# Minibinder design against a halobacterial DUF7344 protein

The binder covers a largely helical surface, with both hydrophobic and charged side chains, on a DUF7344 domain-containing protein from Halobacteria. All structures here are modeled, and every effect on binding is a prediction, not a measurement.

Target sequence: MEARTKSEMNEIFTLLRHPYRRYVLYHLIRESETVDFDTLTASLANWDADQPEESQTINSTTIEVQLRHMHLPKLADAGLITFAQDGQSIQLDGINGLSQFIDQAARIDGHAPPAAGD

Starting binder, 63 residues forming two helices: MSRRTRRLIRLFFRFLRREEALYAEFQRLRREGRDTSRVLREIADNERDLRRAKALIKEAMNA

The two are predicted to dock like this:
């Protein structure tokens, strides 16, 4: 059994400050607990393109590069995701006690449920 | 999860979205060569609100 400490909660809040990291967690909790990297990247790109212009980044670094080298490693270091043995899939992990918190955050943050069959 | 904790989470994410909007406005003003002093002050105020909301959520979840 894993319990969350105050220092682990501080880490969680720090991770939630970037919208791409928030989206990854929303997707894993509300759409699928396992997702391959390419699907996650495409879903995030669609979500990002639907955002108001003030959330557009001037950074030319692609979403793929940011996820691979920054966001997913940070989430994994915090114990919130793991990489599957195939090297291509991301799995929700270690979220016990936080799933209701993140689900509630997704509702407040306007994360839409997945579209069926698309 | 208590009603108070749920309300605190709502506030935290409201301030977080406001921070995102303020940084976008800051970047826009910078690109246009306009004054950013007011937006920077608003960012600082919002950071204080974020810190307080975070602390209250941590306290509520440990109670």
């Amino acid at each position: 059994m894993e319990a969350r400490t105050k220092s682990e909660m501080n880490e969680i809040f720090t991770l939630l400050r970037h919208p791409y990291r928030r989206y990854v967690l929303y997707h894993l909790i509300r759409e699928s607990e396992t997702v391959d990297f390419d699907t996650l990247t495409a879903s995030l790109a669609n979500w990002d393109a639907d955002q108001p212009e003030e959330s557009q980044t001037i950074n030319s670094t692609t979403i793929e590069v940011q996820l691979r080298h920054m966001h997913l490693p940070k989430l994994a270091d915090a114990g919130l995701i793991t990489f599957a043995q195939d090297g291509q899939s991301i799995q929700l992990d270690g979220i016990n006690g936080l799933s209701q918190f993140i689900d509630q955050a997704a509702r407040i943050d306007g994360h839409a449920p997945p579209a069926a069959g698309d | 999860m208590s009603r108070r904790t749920r309300r605190l989470i709502r506030l935290f994410f409201r301030f977080l979205r406001r921070e995102e909007a303020l940084y976008a406005e800051f970047q826009r003003l910078r690109r246009e060569g306009r004054d950013t002093s007011r937006v920077l002050r608003e960012i600082a105020d919002n950071e204080r609100d974020l810190r307080r909301a975070k602390a209250l959520i941590k306290e509520a979840m440990n109670a």

Target residues take three-letter names (Phe13), while binder residues are spelled out (phenylalanine 13). Each mutant is built on the running best and compared with it.

## The surface around Phe13 and Arg17

The first mutant changes leucine 16 to isoleucine in helix 1 and lysine 58 to isoleucine in helix 2. Neither old residue has known contacts, since the starting design cannot be placed reliably. The pair seems to help predicted binding and becomes the running best. Isoleucine 16 rests on the target's Arg17, and isoleucine 58 on Met9 and Phe13, a greasy patch that plausibly suits it better than lysine.

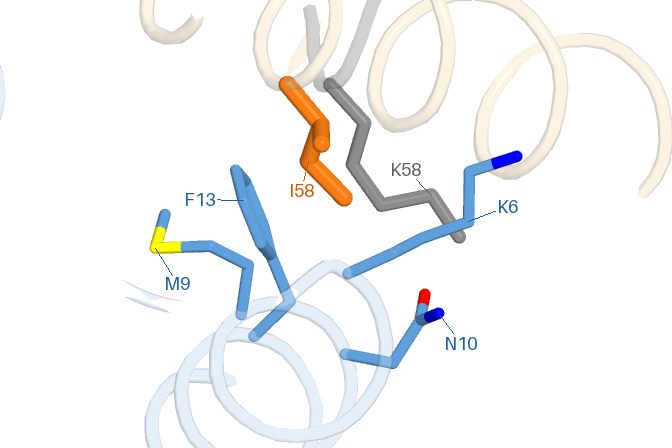
Lysine 58 to isoleucine near Met9 and Phe13, with the old side chain gray, the new one orange and target residues blue. These views use one predicted model apiece and draw its polar contacts as dashes; the text follows the consensus of the predictions, so the two can differ.

Next come isoleucine 16 to valine, glutamate 19 to valine and glutamate 47 to tyrosine. All three old residues touch Arg17, the glutamates through salt bridges. The model reports impaired binding and no reliable placement. Stripping Arg17 of these acidic partners is a likely cause.

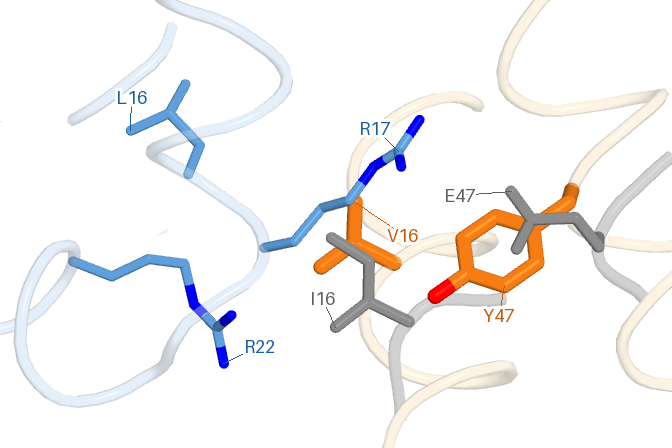
Isoleucine 16 to valine and glutamate 47 to tyrosine, near Leu16, Arg17 and Arg22.

## Helix 1 and the Ile108 region

Phenylalanine 13 to glutamine is combined with arginine 17 to alanine and leucine 50 to methionine. The ring lies against Arg22, Ala105 and Ile108, the arginine pairs with Asp109 and hydrogen-bonds to nearby target backbone, and the leucine grazes Arg17. Predicted affinity is greatly reduced, and the pose becomes uncertain. Hydrophobic and polar anchoring probably fail together.

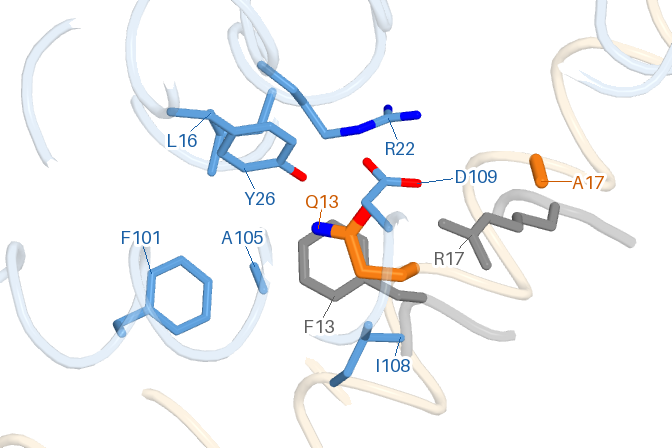
Phenylalanine 13 to glutamine and arginine 17 to alanine, near Arg22, Ile108 and Asp109.

Isoleucine 9 to valine shortens a side chain touching Phe101, Gln104 and Ile108, while phenylalanine 13 to tyrosine adds a hydroxyl to the ring beside Ala105. This variant shows poorer modeled binding, with no dependable pose. Valine may underfill its site, or the hydroxyl may fit badly.

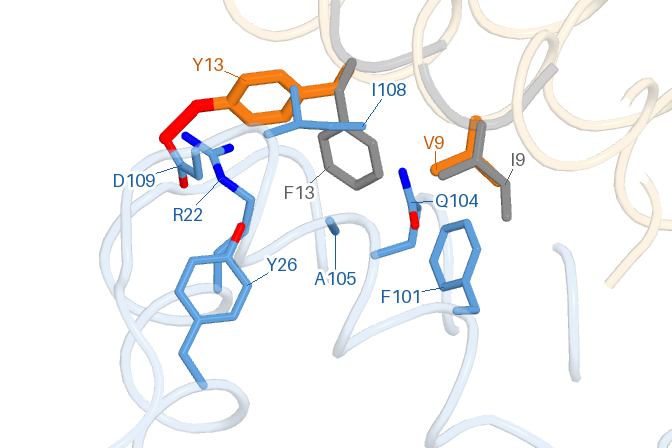
Isoleucine 9 to valine and phenylalanine 13 to tyrosine, near Phe101, Ala105 and Ile108.

## The flanks of the interface

Arginine 10 to methionine, glutamate 19 to arginine and isoleucine 58 to tyrosine alter contacts with Ile108, Arg17 and the Met9 patch, respectively. The set seems to hurt predicted binding and leaves the placement unresolved. Turning a partner of Arg17 into a like charge could be responsible.

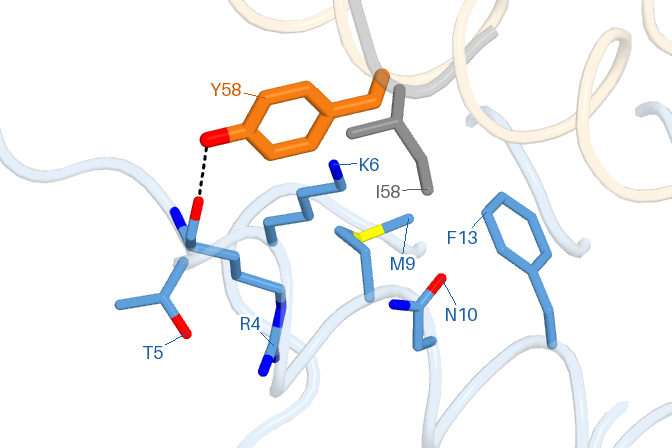
Isoleucine 58 to tyrosine, near Lys6, Met9 and Phe13.

Methionine 1 to phenylalanine comes with leucine 50 to isoleucine and lysine 54 to glutamine. The methionine touches Gln100, the leucine brushes Arg17, and the lysine hydrogen-bonds to Asn10 while lying on Phe13. The model gives improved binding, making this the running best. The ring reaches Gln100, Phe101 and Gln104, isoleucine sits more fully on Arg17, and glutamine keeps the lysine's contacts. Broader packing may explain the gain.

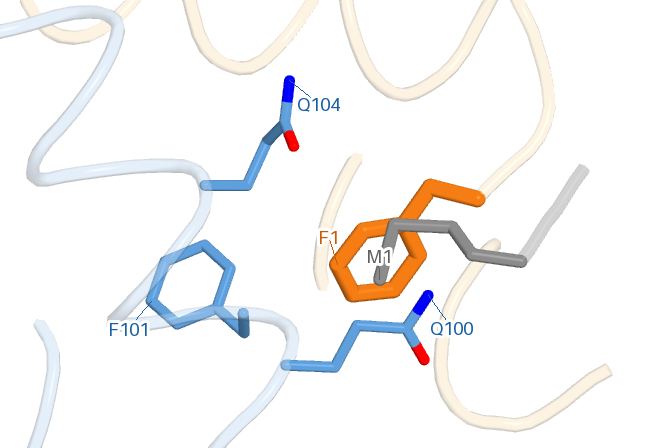
Methionine 1 to phenylalanine, near Gln100, Phe101 and Gln104.

The following mutant takes phenylalanine 1 to leucine, glutamate 20 to alanine and alanine 24 to leucine. The ring lies by Phe101, the glutamate pairs with Arg22, and the alanine touches the target's Glu54. Computed affinity is essentially unchanged, so the running best stays. Leucine 1 holds only Gln100, adding a backbone hydrogen bond, and positions 20 and 24 skim Glu54. The lost ring contacts and salt bridge appear dispensable or compensated.

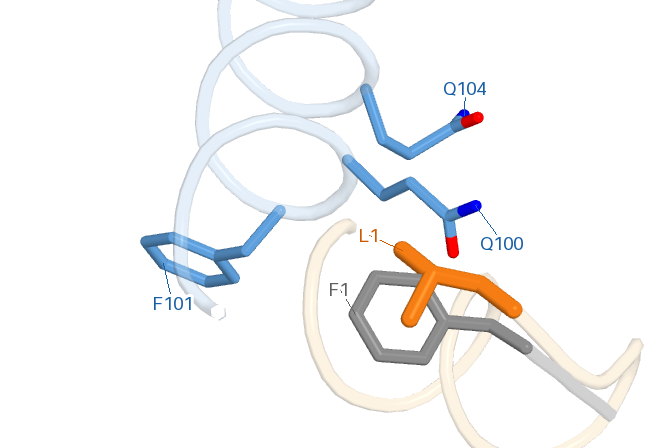
Phenylalanine 1 to leucine, near Gln100, Phe101 and Gln104.

## Contacts from Asn10 to Phe101

Phenylalanine 13 to tyrosine and isoleucine 16 to valine return, now with glutamine 54 to tryptophan. The old residues contact Arg22, Ala105 and Asp109; Arg17; and Asn10 and Phe13, respectively. The variant shows poorer predicted binding. Tyrosine loses Asp109, and valine only grazes Arg17 and Arg22. Tryptophan covers a wide hydrophobic area but gives up the Asn10 bond, and its bulk may be what lifts isoleucines 57 and 58 off Phe13.

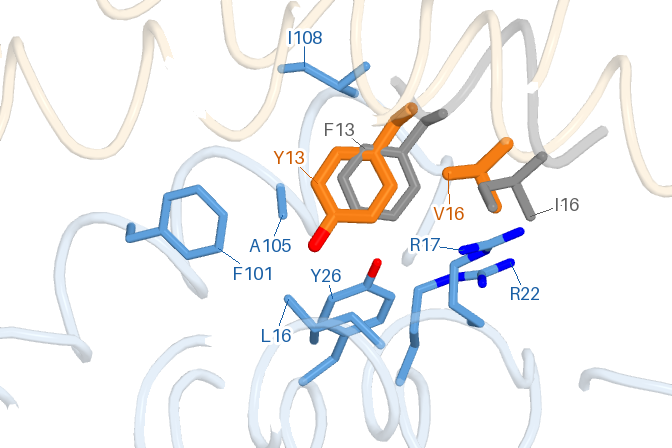
Phenylalanine 13 to tyrosine and isoleucine 16 to valine, near Arg17, Arg22 and Ala105.

Phenylalanine 1 to tryptophan and isoleucine 58 to phenylalanine enlarge the residues on Gln100, Phe101 and Gln104 and on Met9, Asn10 and Phe13. Together they seem to hurt modeled binding. Tryptophan hydrogen-bonds to Gln100 but leaves Gln104. The ring at 58 shifts toward Thr5 and Lys6, and glutamine 54 loses Asn10, suggesting a poor fit in the isoleucine's place.

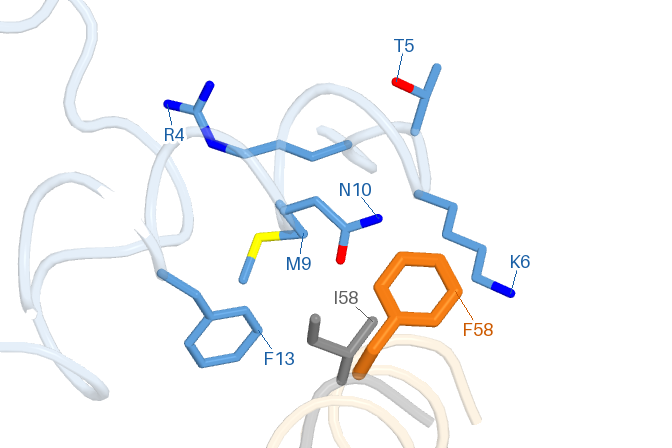
Isoleucine 58 to phenylalanine, near Thr5, Lys6 and Met9.

Arginine 6 to lysine, phenylalanine 12 to lysine and isoleucine 50 to leucine follow. The arginine brushes Gln104 and Ile108, the ring lies on Phe13, and the isoleucine on Arg17. The model reports severely impaired binding and no trustworthy pose. Lysine 12 is the main suspect, since it puts a charge on an aromatic surface, and an earlier design docked with leucine 50.

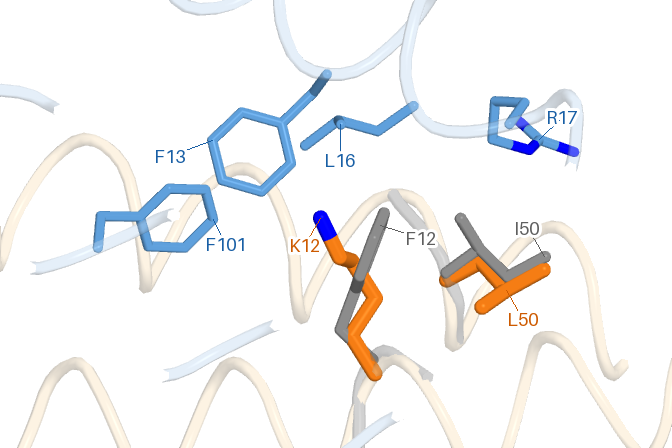
Phenylalanine 12 to lysine and isoleucine 50 to leucine, overlaid on the earlier design's pose near Phe13 and Arg17.

Phenylalanine 1 to leucine is next paired with phenylalanine 13 to serine, replacing the rings beside Phe101 and Ala105. Predicted affinity is reduced. Leucine touches Gln100 and Gln104, serine reaches only Ile108, and arginine 17 loses its bond to the Asp109 backbone. Leucine 1 was tolerated earlier, so the small serine is the likelier cause.

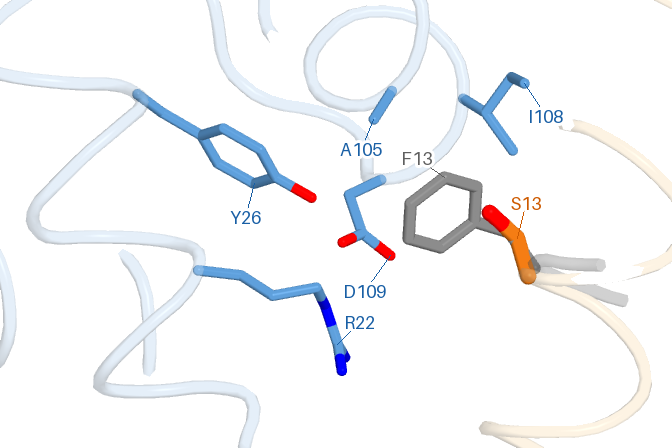
Phenylalanine 13 to serine, near Arg22, Ala105 and Ile108.

## Polar contacts at the rim

Arginine 6 to threonine, arginine 10 to leucine and glutamine 54 to leucine replace two residues by Ile108 and the partner of Asn10. This variant shows poorer computed binding. Threonine grazes Gln104 and leucine 10 settles on it, both leaving Ile108. Leucine 54 keeps Phe13 but cannot hydrogen-bond to Asn10. Either loss could contribute.

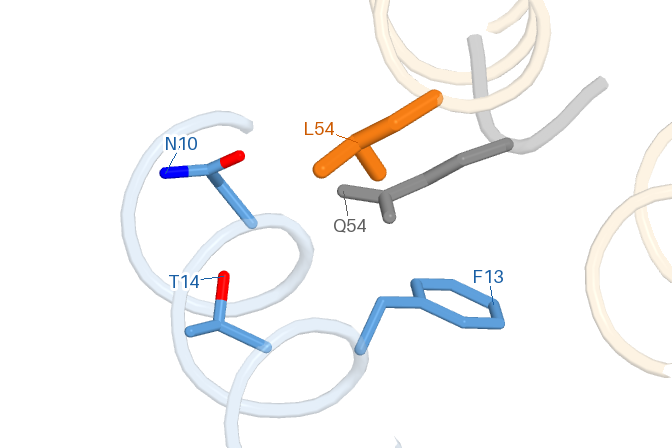
Glutamine 54 to leucine, near Asn10, Phe13 and Thr14.

Isoleucine 16 to aspartate, glutamine 54 to tryptophan and isoleucine 58 to valine change the residue on Arg17 and two that share Asn10 and Phe13. The combination seems to hurt predicted binding. Aspartate pairs with Arg17 and Arg22, though glutamate 20 loses Arg22. Tryptophan packs widely and bonds to the Met9 backbone, while valine retains only Met9. The new contacts apparently do not repay those displaced.

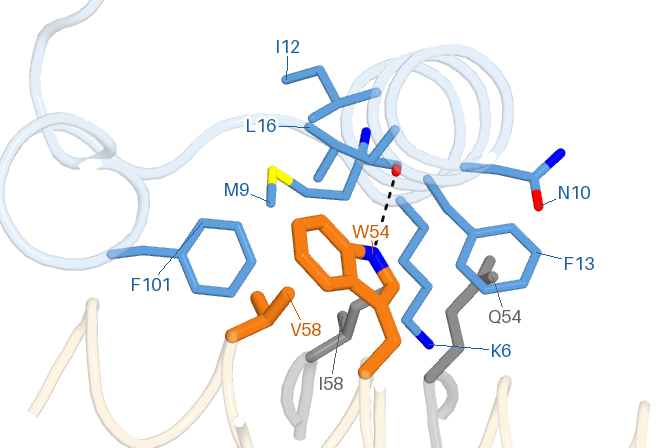
Glutamine 54 to tryptophan and isoleucine 58 to valine, near Met9, Asn10 and Phe13.

Alanine 24 to arginine and isoleucine 58 to arginine put charges against Glu54 and the Met9 patch. The model gives impaired binding. Arginine 24 bonds to the backbone of Glu54 and Gln56. Arginine 58 takes Asn10 from glutamine 54, leaves Phe13 and approaches Lys6, where repulsion is likely.

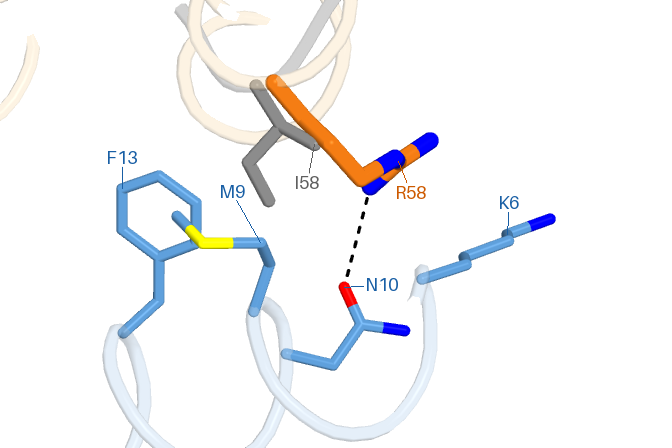
Isoleucine 58 to arginine, near Lys6, Met9 and Asn10.

Phenylalanine 12 to lysine and glutamate 20 to tyrosine replace the ring on Phe13 and a salt bridge to Arg22. Expected affinity is sharply reduced, with no convincing placement. Glutamate 20 was removed earlier without evident cost, which again points to lysine 12, although tyrosine's bulk may contribute.

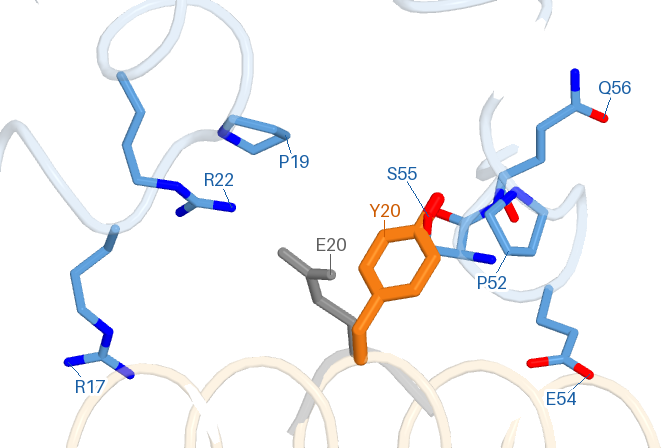
Glutamate 20 to tyrosine, overlaid on the earlier design's pose near Pro19 and Arg22.

## The Phe101 to Asp109 helix

Phenylalanine 1 to aspartate and isoleucine 9 to leucine alter two residues touching Phe101, the latter also touching Ile108. The variant shows better predicted binding and becomes the running best. Aspartate makes no lasting contact, and glutamate 20 loses Arg22, but leucine spans Phe101, Gln104, Ala105 and Ile108. Its shape probably suits this surface better.

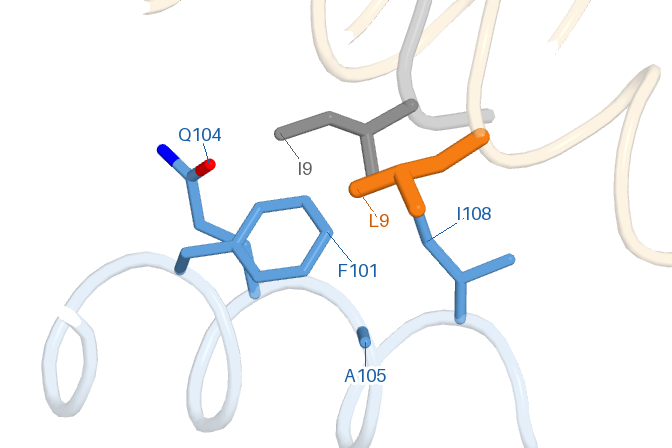
Isoleucine 9 to leucine, near Phe101, Gln104, Ala105 and Ile108.

Aspartate 1 to phenylalanine restores the ring at a position now free of the target. With it come isoleucine 57 to valine, on Phe13 and Phe101, and methionine 61 to alanine, on Met9 and Phe101. The set seems to hurt modeled binding. The ring regains Phe101 and Gln104 and valine keeps its partners, but alanine loses both. Thinner hydrophobic coverage is a plausible reason.

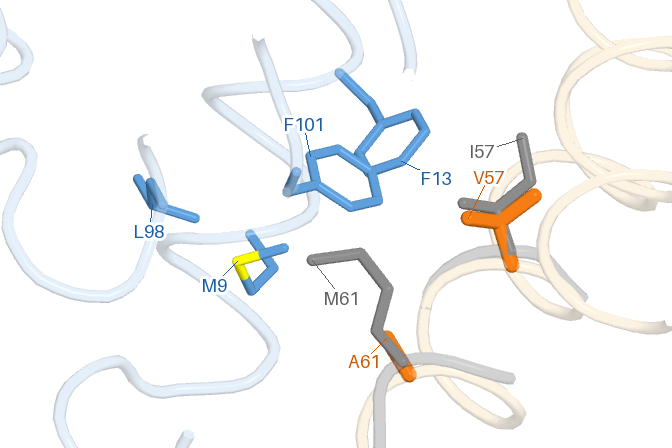
Isoleucine 57 to valine and methionine 61 to alanine, near Met9, Phe13 and Phe101.

Arginine 10 to tyrosine, phenylalanine 13 to methionine and isoleucine 57 to tyrosine change the residues on Ile108, between Arg22 and Ala105, and across Phe13 and Phe101. The model reports greatly improved binding, and this becomes the running best. All three keep their partners, so their contacts alone do not explain the gain. Flexible methionine may let helix 1 settle closer, since phenylalanine 12 now reaches Arg17, isoleucine 16 reaches Arg22, and arginine 17 bonds to the Ile108 backbone.

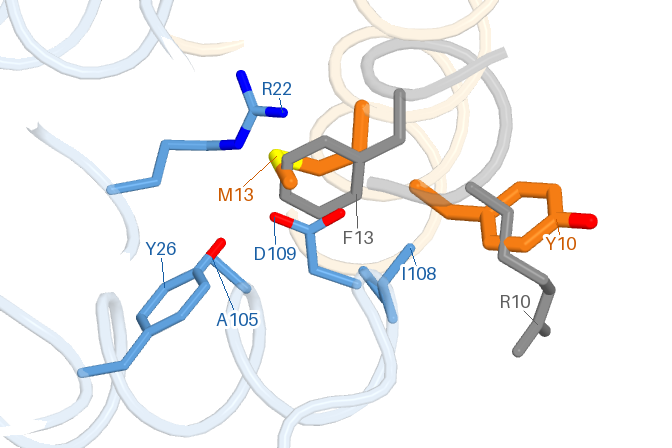
Phenylalanine 13 to methionine and arginine 10 to tyrosine, near Arg22, Ala105 and Ile108.

Leucine 9 to histidine and glutamate 47 to glutamine replace the residue spanning Phe101 to Ile108 and a salt bridge to Arg17. Predicted affinity is reduced. Histidine misses Ile108 and glutamine has no stable partner, so both packing and charge pairing probably suffer.

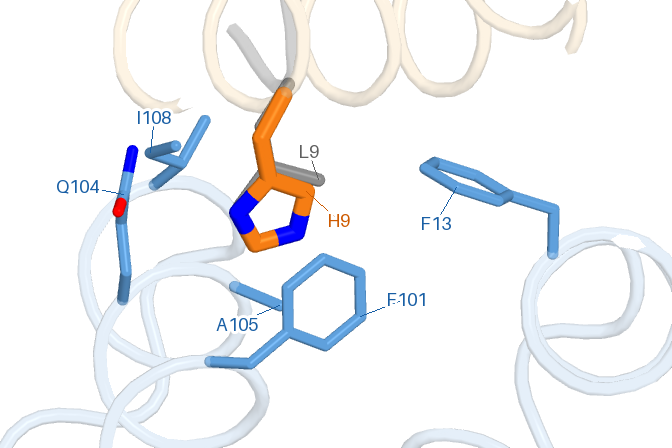
Leucine 9 to histidine, near Phe101, Ala105 and Ile108.

## What the target wants

The overall best is the mutant that introduced tyrosine 10, methionine 13 and tyrosine 57. It has a confidently modeled interface and far better predicted binding than the start.

Its sequence: DSRRTRRLLYLFMRFIRREEALYAEFQRLRREGRDTSRVLREIADNERDIRRAQALYIEAMNA

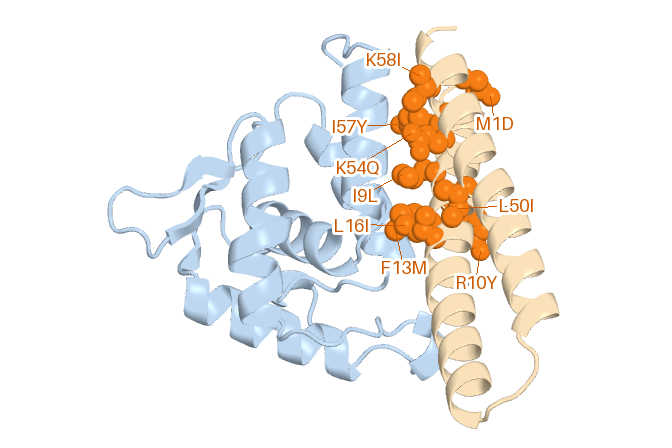
The final complex, with the target pale blue, the binder pale orange and side chains that differ from the start as orange spheres.

The predictions favor a hydrophobic core spread over both helices, though mutations came in groups and individual preferences are inferred. Leucine 9, tyrosine 10 and methionine 13 cover the surface from Phe101 to Ile108. Phenylalanine 12, tyrosine 57, isoleucine 58 and methionine 61 cover Phe13 and Met9, and isoleucines 16 and 50 lie along Arg17.

Around that core, they favor glutamates 19 and 47 facing Arg17, arginine 17 facing Asp109, and glutamine 54 bonded to Asn10. Positions 1 and 20 look more forgiving.

The clearest thing to avoid is lysine at 12. The models also disfavor mutants with valine or histidine at 9, serine, glutamine or tyrosine at 13, valine or aspartate at 16, tryptophan or leucine at 54, and aromatic, smaller or positive residues at 58.